Engineer: What is the target?

Analyst: It is a cytochrome c domain-containing protein from Pseudomonadota, possibly just one domain of it. The site combines a helical stretch, nearby loops and a second helix near the C-terminus.

Engineer: Here is the target sequence: MGFTTRLRPLTVSLLLFSATAIQAEIPSPDSDESIAKGSELYMHFCTECHGKDGRALMDVISDATDLTDPDVYYNGSTREDIYRSISDGAGVGMPPWKTQLSDEQDIWHLVNFIRSLWTEEQRSAQ

The starting binder is this nanobody: QVQLAETGGGLVQPGGARTLSCAASESISSFQMIGWYRQAPGKPRELVAEITGVDYANYGDSLKGRFTISRDNAANTVNLQMNNLAPEDTALYYCNAFAFVNREARDYWGQGTQVTVSS

Computed backbone of the complex, before any changes:
Amino acid sequence: MGFTTRLRPLTVSLLLFSATAIQAEIPSPDSDESIAKGSELYMHFCTECHGKDGRALMDVISDATDLTDPDVYYNGSTREDIYRSISDGAGVGMPPWKTQLSDEQDIWHLVNFIRSLWTEEQRSAQ
Amino acid sequence: QVQLAETGGGLVQPGGARTLSCAASESISSFQMIGWYRQAPGKPRELVAEITGVDYANYGDSLKGRFTISRDNAANTVNLQMNNLAPEDTALYYCNAFAFVNREARDYWGQGTQVTVSS
């Protein structure tokens, strides 16, 4: 008794998983999501010195920068300048935040929020 | 126009508890910060508690962990649980909301609710 078995070719697909490097992207300056995340961080960590509105008008003991005026920033007002000022500190009154804001994207969210306090003309000049 | 309405004030005995509630005429998620300030007679207005959209909370220094702020998105309210109340907590309690509207800072204030702790 011979049974003819249909041979179906078993195609073993070689699953080559390409390991794509996952890199944290710098958030777009105009991302509403990034600005909203930055606002949350700002309201929790930054308002004691800079005020809720960023103008630093709250207290005579504060030397905090008016964040609404990019012309007065101690270390300059490019996105990278603001990042460094938050991460590494600025002068004697702005401490480094890199240990408390260890996710680098959070500092970029703060940068995007701070820039959202500027006029459209001010943002275009940077 | 944003309106904030406080409820829950009144007379309370020392050691007692009370919950204040702030109802907003707009979604509370539209504010960057919403919370409570208080003013006792002859004193400056001071922060009691405030909360962000993702529940980061800031508290005034003088509260000794007795107060808890929370958000109720379903009721559209921000609530202040006050425990172990003492005569020094007697004050007019104000709801405050802060937002940017067209990139301009706006503060909104309720009319306040009186909390009186008997001495």

How should I read the results?

Analyst: Residues are numbered sequentially along each chain, not by an antibody scheme. The structures, and whether each mutation helps or hurts binding, are computed predictions with no measurement to confirm them. Each mutant is compared with its parent, the best design so far.

Engineer: What happens with glutamine 32 to lysine, in the binder's CDR1?

Analyst: It gives a large predicted loss. Gln32 rests against the target's Met43, whereas the mutant cannot be placed reliably on the target. A long, charged side chain may suit that hydrophobic neighbour poorly, but there are no dependable new contacts to check.

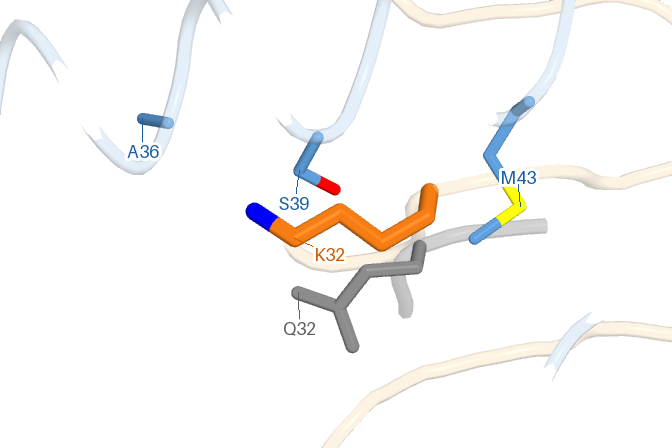
Glutamine 32 to lysine, with the old side chain gray, the new one orange and target Ala36, Ser39 and Met43 blue. Each close-up shows one of several predicted models, with close polar atoms joined by dashes; the description keeps to bonds found in a majority of the models.

Engineer: And arginine 103 to tryptophan, in CDR3?

Analyst: That is predicted to diminish binding. Arg103 sits near the target's Arg123, so removing its charge might seem helpful. Yet tryptophan only grazes target Ile35 and Ser116, and the binder's Tyr56 loses its contact with target Glu40. The bulky ring apparently earns little in return.

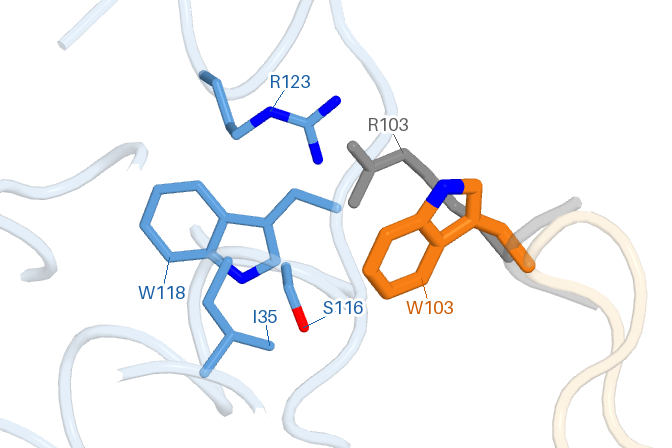
Arginine 103 to tryptophan, with target Ile35, Ser116, Trp118 and Arg123.

Engineer: What about its neighbour, asparagine 102 to glycine?

Analyst: Predicted affinity increases, and this mutant becomes the parent. Neither residue keeps a stable contact with the target, so the effect looks indirect. The binder's Arg103 leaves the like charge of target Arg123 and settles against Thr119, while its Tyr56 gains contact with target Leu41. Glycine's backbone freedom may let the loop sit more comfortably.

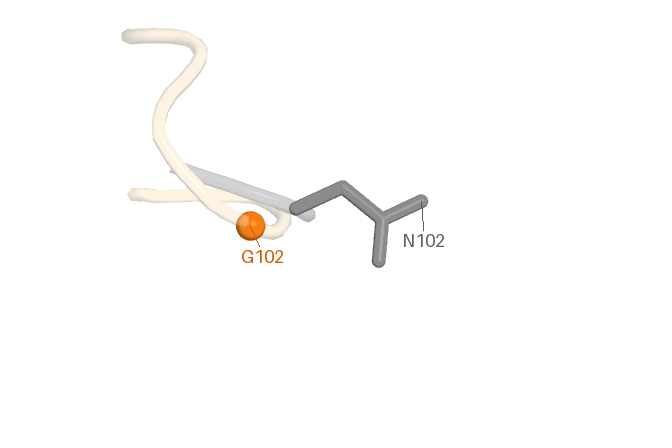
Asparagine 102 to glycine, with no target residue near enough to draw.

Engineer: How does glutamate 50 to aspartate, in CDR2, fare?

Analyst: It scores far below the parent. Glu50 forms a salt bridge with the target's Lys52, while aspartate holds no lasting contact. The charge is the same, but a side chain one carbon shorter probably cannot reach the lysine.

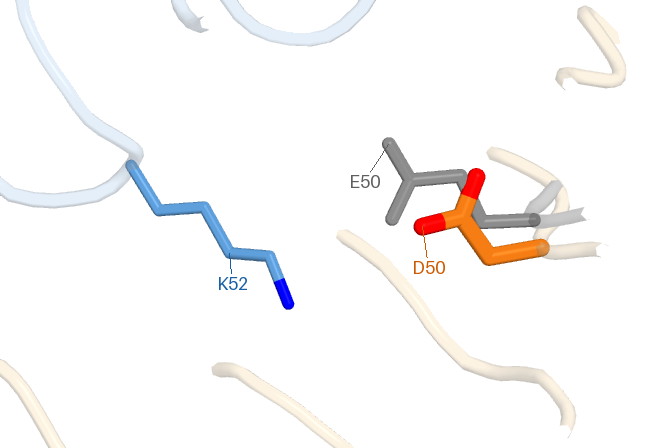
Glutamate 50 to aspartate, with target Lys52.

Engineer: Back in CDR1, what does glutamine 32 to asparagine do?

Analyst: It is predicted to be beneficial and is carried forward. Asparagine keeps the contact with target Met43 and adds a hydrogen bond to Ser39. Here shortening seems to put the amide where it can pair with the serine, which would fit a preference for a compact, neutral residue over glutamine or lysine.

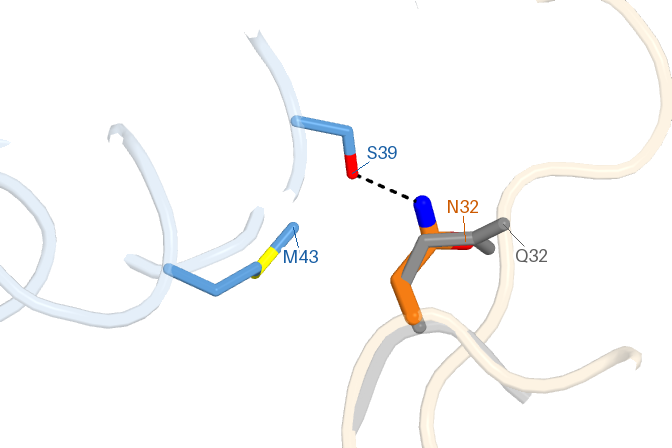
Glutamine 32 to asparagine, with target Ser39 and Met43.

Engineer: And asparagine 58 to tyrosine, in CDR2?

Analyst: Predicted affinity decreases sharply. Asn58 hydrogen-bonds to the backbone of target Met43 and to His44, and also lies against that histidine. With tyrosine, no trustworthy binding arrangement emerges. A large ring probably cannot reproduce the small amide's close polar fit.

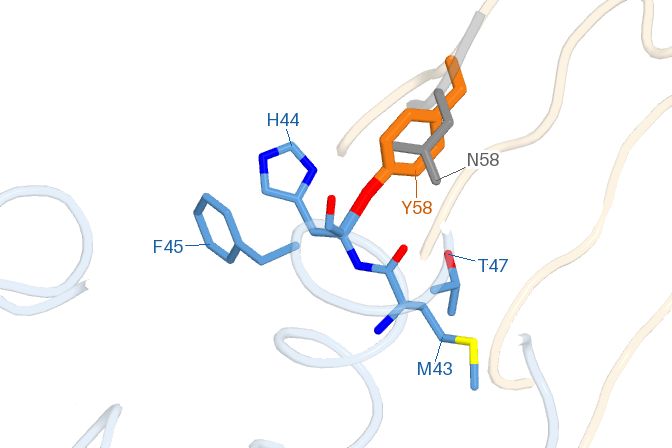
Asparagine 58 to tyrosine, with target Met43, His44, Phe45 and Thr47.

Engineer: What about tyrosine 56 to leucine, in the same loop?

Analyst: That is a predicted loss. Tyrosine spans target Glu40, Leu41 and His44, but leucine reaches only His44. The backbone hydrogen bond from the binder's Val54 to target Glu40 also disappears. The broad aromatic ring seems to cover this helix and steady the loop.

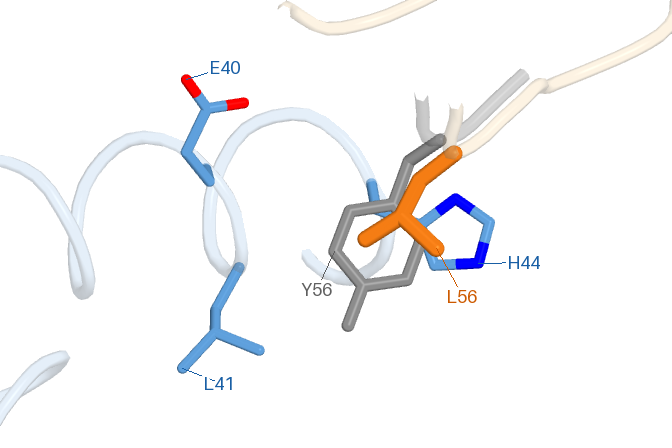
Tyrosine 56 to leucine, with target Glu40, Leu41 and His44.

Engineer: How about methionine 33 to leucine, in CDR1?

Analyst: It is predicted to boost binding, so the parent now carries Gly102, Asn32 and Leu33. In the preceding parent, Met33 contacts only target Met43, whereas leucine also meets Lys52. The binder's Thr52 gains contact with target Met43, and its Asn96 forms a hydrogen bond to target Lys52. A branched, less flexible hydrophobic side chain may fit better between the methionine and the lysine.

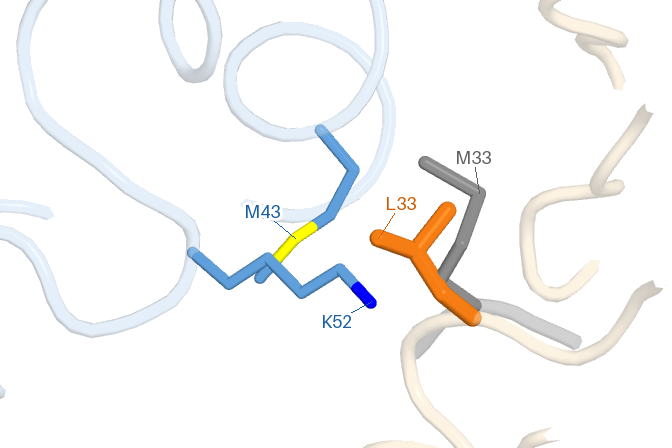
Methionine 33 to leucine, with target Met43 and Lys52.

Engineer: What does tyrosine 56 to leucine do on this parent?

Analyst: It again scores below the parent, with leucine keeping only target His44. The binder's Val54 and Asp55 lose their backbone hydrogen bonds to target Glu40, and its Thr52 leaves Met43. The binder's Phe100 picks up Met43, but that apparently does not compensate. Both backgrounds favor the tyrosine.

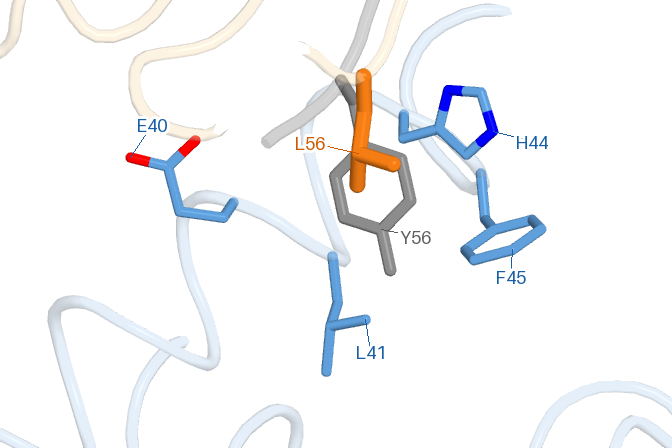
Tyrosine 56 to leucine in the Leu33 background, with target Glu40, Leu41, His44 and Phe45.

Engineer: And phenylalanine 100 to leucine, in CDR3?

Analyst: It is predicted to be neutral, so the parent stays. Leucine keeps target Asp53 and Phe113 but gives up Leu117, which the binder's Arg103 now touches. Elsewhere in the binder, Ala57 gains a backbone hydrogen bond to target His44, Asn96 loses its bond to Lys52, and Phe98 leaves Met43. These changes may cancel out, with a smaller hydrophobic residue sufficing here.

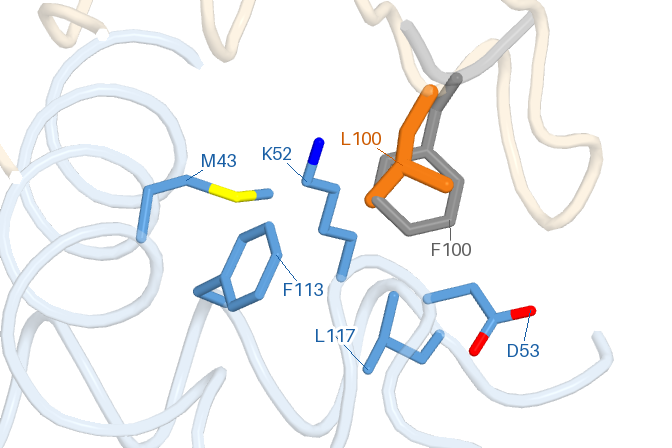
Phenylalanine 100 to leucine, with target Met43, Lys52, Asp53, Phe113 and Leu117.

Engineer: What comes of arginine 103 to glycine?

Analyst: Predicted affinity is essentially unchanged, and the mutation is not kept. The contact with target Thr119 vanishes and nothing replaces it, so it probably contributes little. Tryptophan's predicted loss on an earlier parent may therefore reflect its bulk more than the missing arginine.

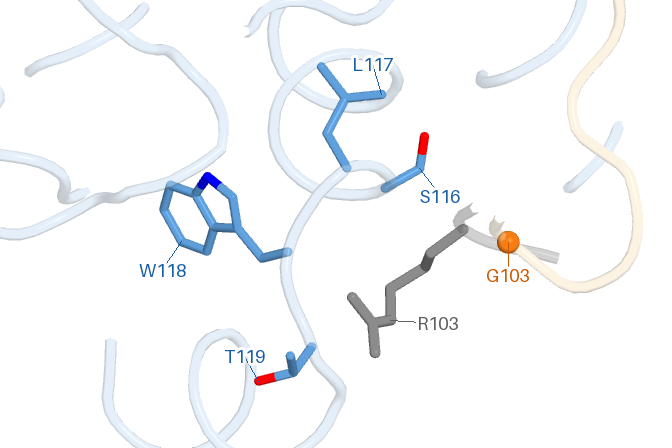
Arginine 103 to glycine, with target Ser116, Leu117, Trp118 and Thr119.

Engineer: How does valine 54 to alanine, in CDR2, compare?

Analyst: It scores about level with the parent, which is retained. Alanine still touches target Glu40 and keeps the backbone hydrogen bond, which needs no particular side chain. The binder's Thr52 loses contact with target Met43. Its Asp55 loses a backbone bond to Glu40 but also escapes that like charge, perhaps an even trade.

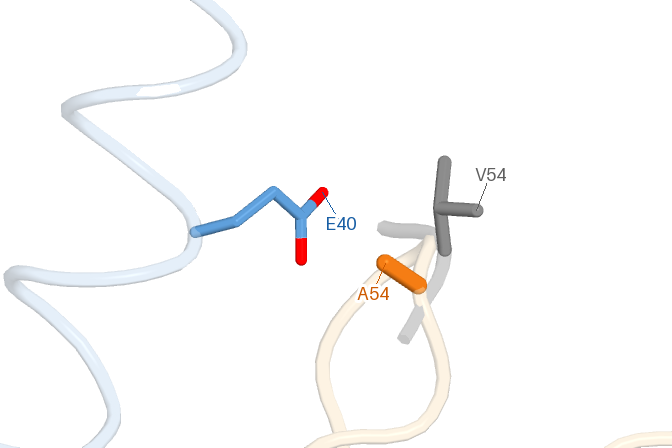
Valine 54 to alanine, with target Glu40.

Engineer: What about alanine 105 to histidine, in CDR3?

Analyst: It is predicted to be deleterious. Alanine only brushes target Asp53, while histidine presses against it, and the binder's Phe100 gains contact with target Met43. These added contacts do not explain the result.

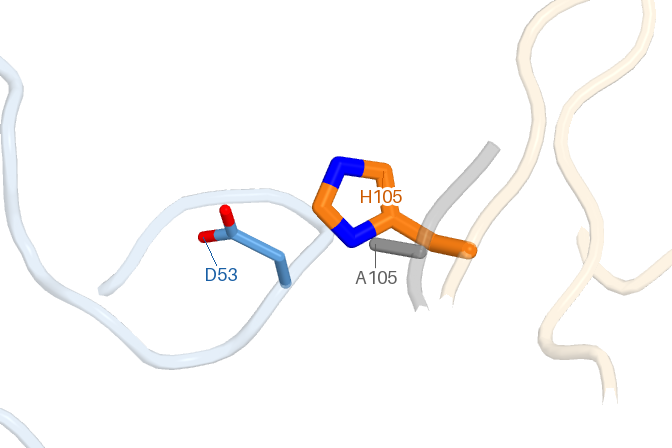
Alanine 105 to histidine, with target Asp53.

Engineer: And the binder's threonine 52 to tyrosine, in CDR2?

Analyst: The predicted loss is large. Threonine hydrogen-bonds to target Glu40 and touches Met43. Tyrosine lies against Glu40, Met43 and His44 but lacks that bond. In the binder, Gly53 also loses its backbone bond to Glu40, framework Tyr37 loses its bond to target Lys52, and Leu33 leaves Met43. The binder's Asp55 gains contact with Glu40 and a salt bridge to target Lys37, but the ring seems to disrupt more than that repays.

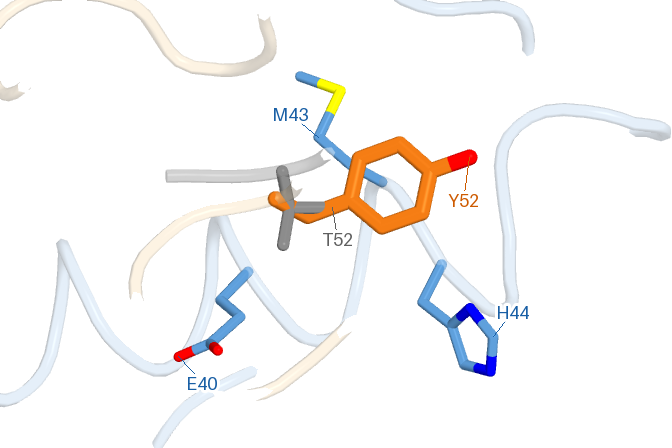
Threonine 52 to tyrosine, with target Glu40, Met43 and His44.

Engineer: What happens with leucine 33 to glutamine, in CDR1?

Analyst: It is predicted to diminish binding greatly. Glutamine keeps both of leucine's contacts and adds hydrogen bonds to target Lys52 and the Met43 backbone. The binder's Asn58 and Phe100 also gain packing on target His44 and Met43, respectively. However, its Val54 comes away from target Glu40, and its Asp55 loses a backbone bond there. Burying a polar amide may be costly where methionine and leucine both offer hydrophobic surface.

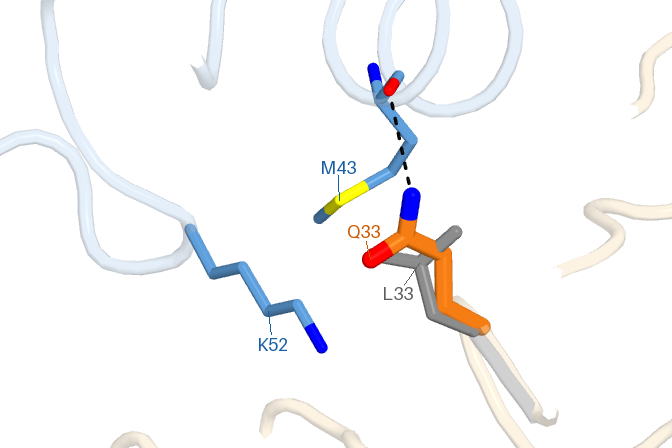
Leucine 33 to glutamine, with target Met43 and Lys52.

Engineer: Which design is best overall?

Analyst: The one combining asparagine 102 to glycine, glutamine 32 to asparagine and methionine 33 to leucine. It scores far above the start in predicted binding, and its interface is modelled with confidence.

Its sequence is: QVQLAETGGGLVQPGGARTLSCAASESISSFNLIGWYRQAPGKPRELVAEITGVDYANYGDSLKGRFTISRDNAANTVNLQMNNLAPEDTALYYCNAFAFVGREARDYWGQGTQVTVSS

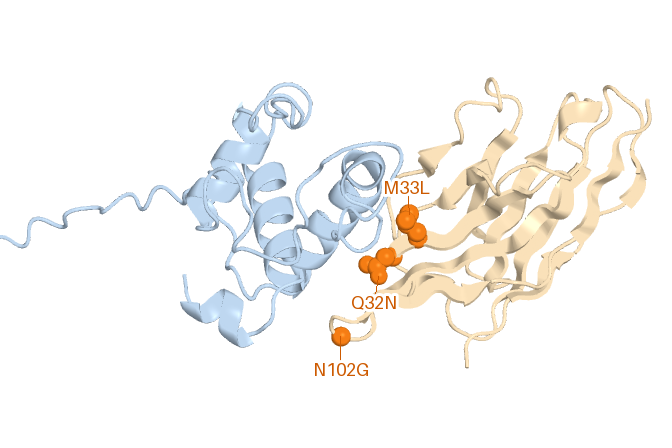
The whole final complex, with the target pale blue, the binder pale orange and side chains that differ from the start as orange spheres.

Engineer: So what does this target want from a binder?

Analyst: The predictions favor a close fit around target Glu40, Met43, His44 and Lys52. That lysine takes salt bridges from the binder's Glu50 and Asp107 and hydrogen bonds from its Tyr37 and Asn96, with position 50 needing glutamate's reach. Target Met43 is best met by hydrophobic Leu33, alongside Phe98 and a compact Asn32 that also bonds to target Ser39. Against target Glu40 and His44, the predictions favor small polar residues at binder positions 52 and 58, a broad aromatic ring at 56, and intact CDR2 backbone hydrogen bonds.

In CDR3, glycine is favored at 102 and phenylalanine or leucine serves at 100. Binder positions 54 and 103 tolerate smaller residues. The predictions argue against lysine at 32, a polar amide at 33, and bulky rings at 52, 58, 103 or 105, even where they add contacts.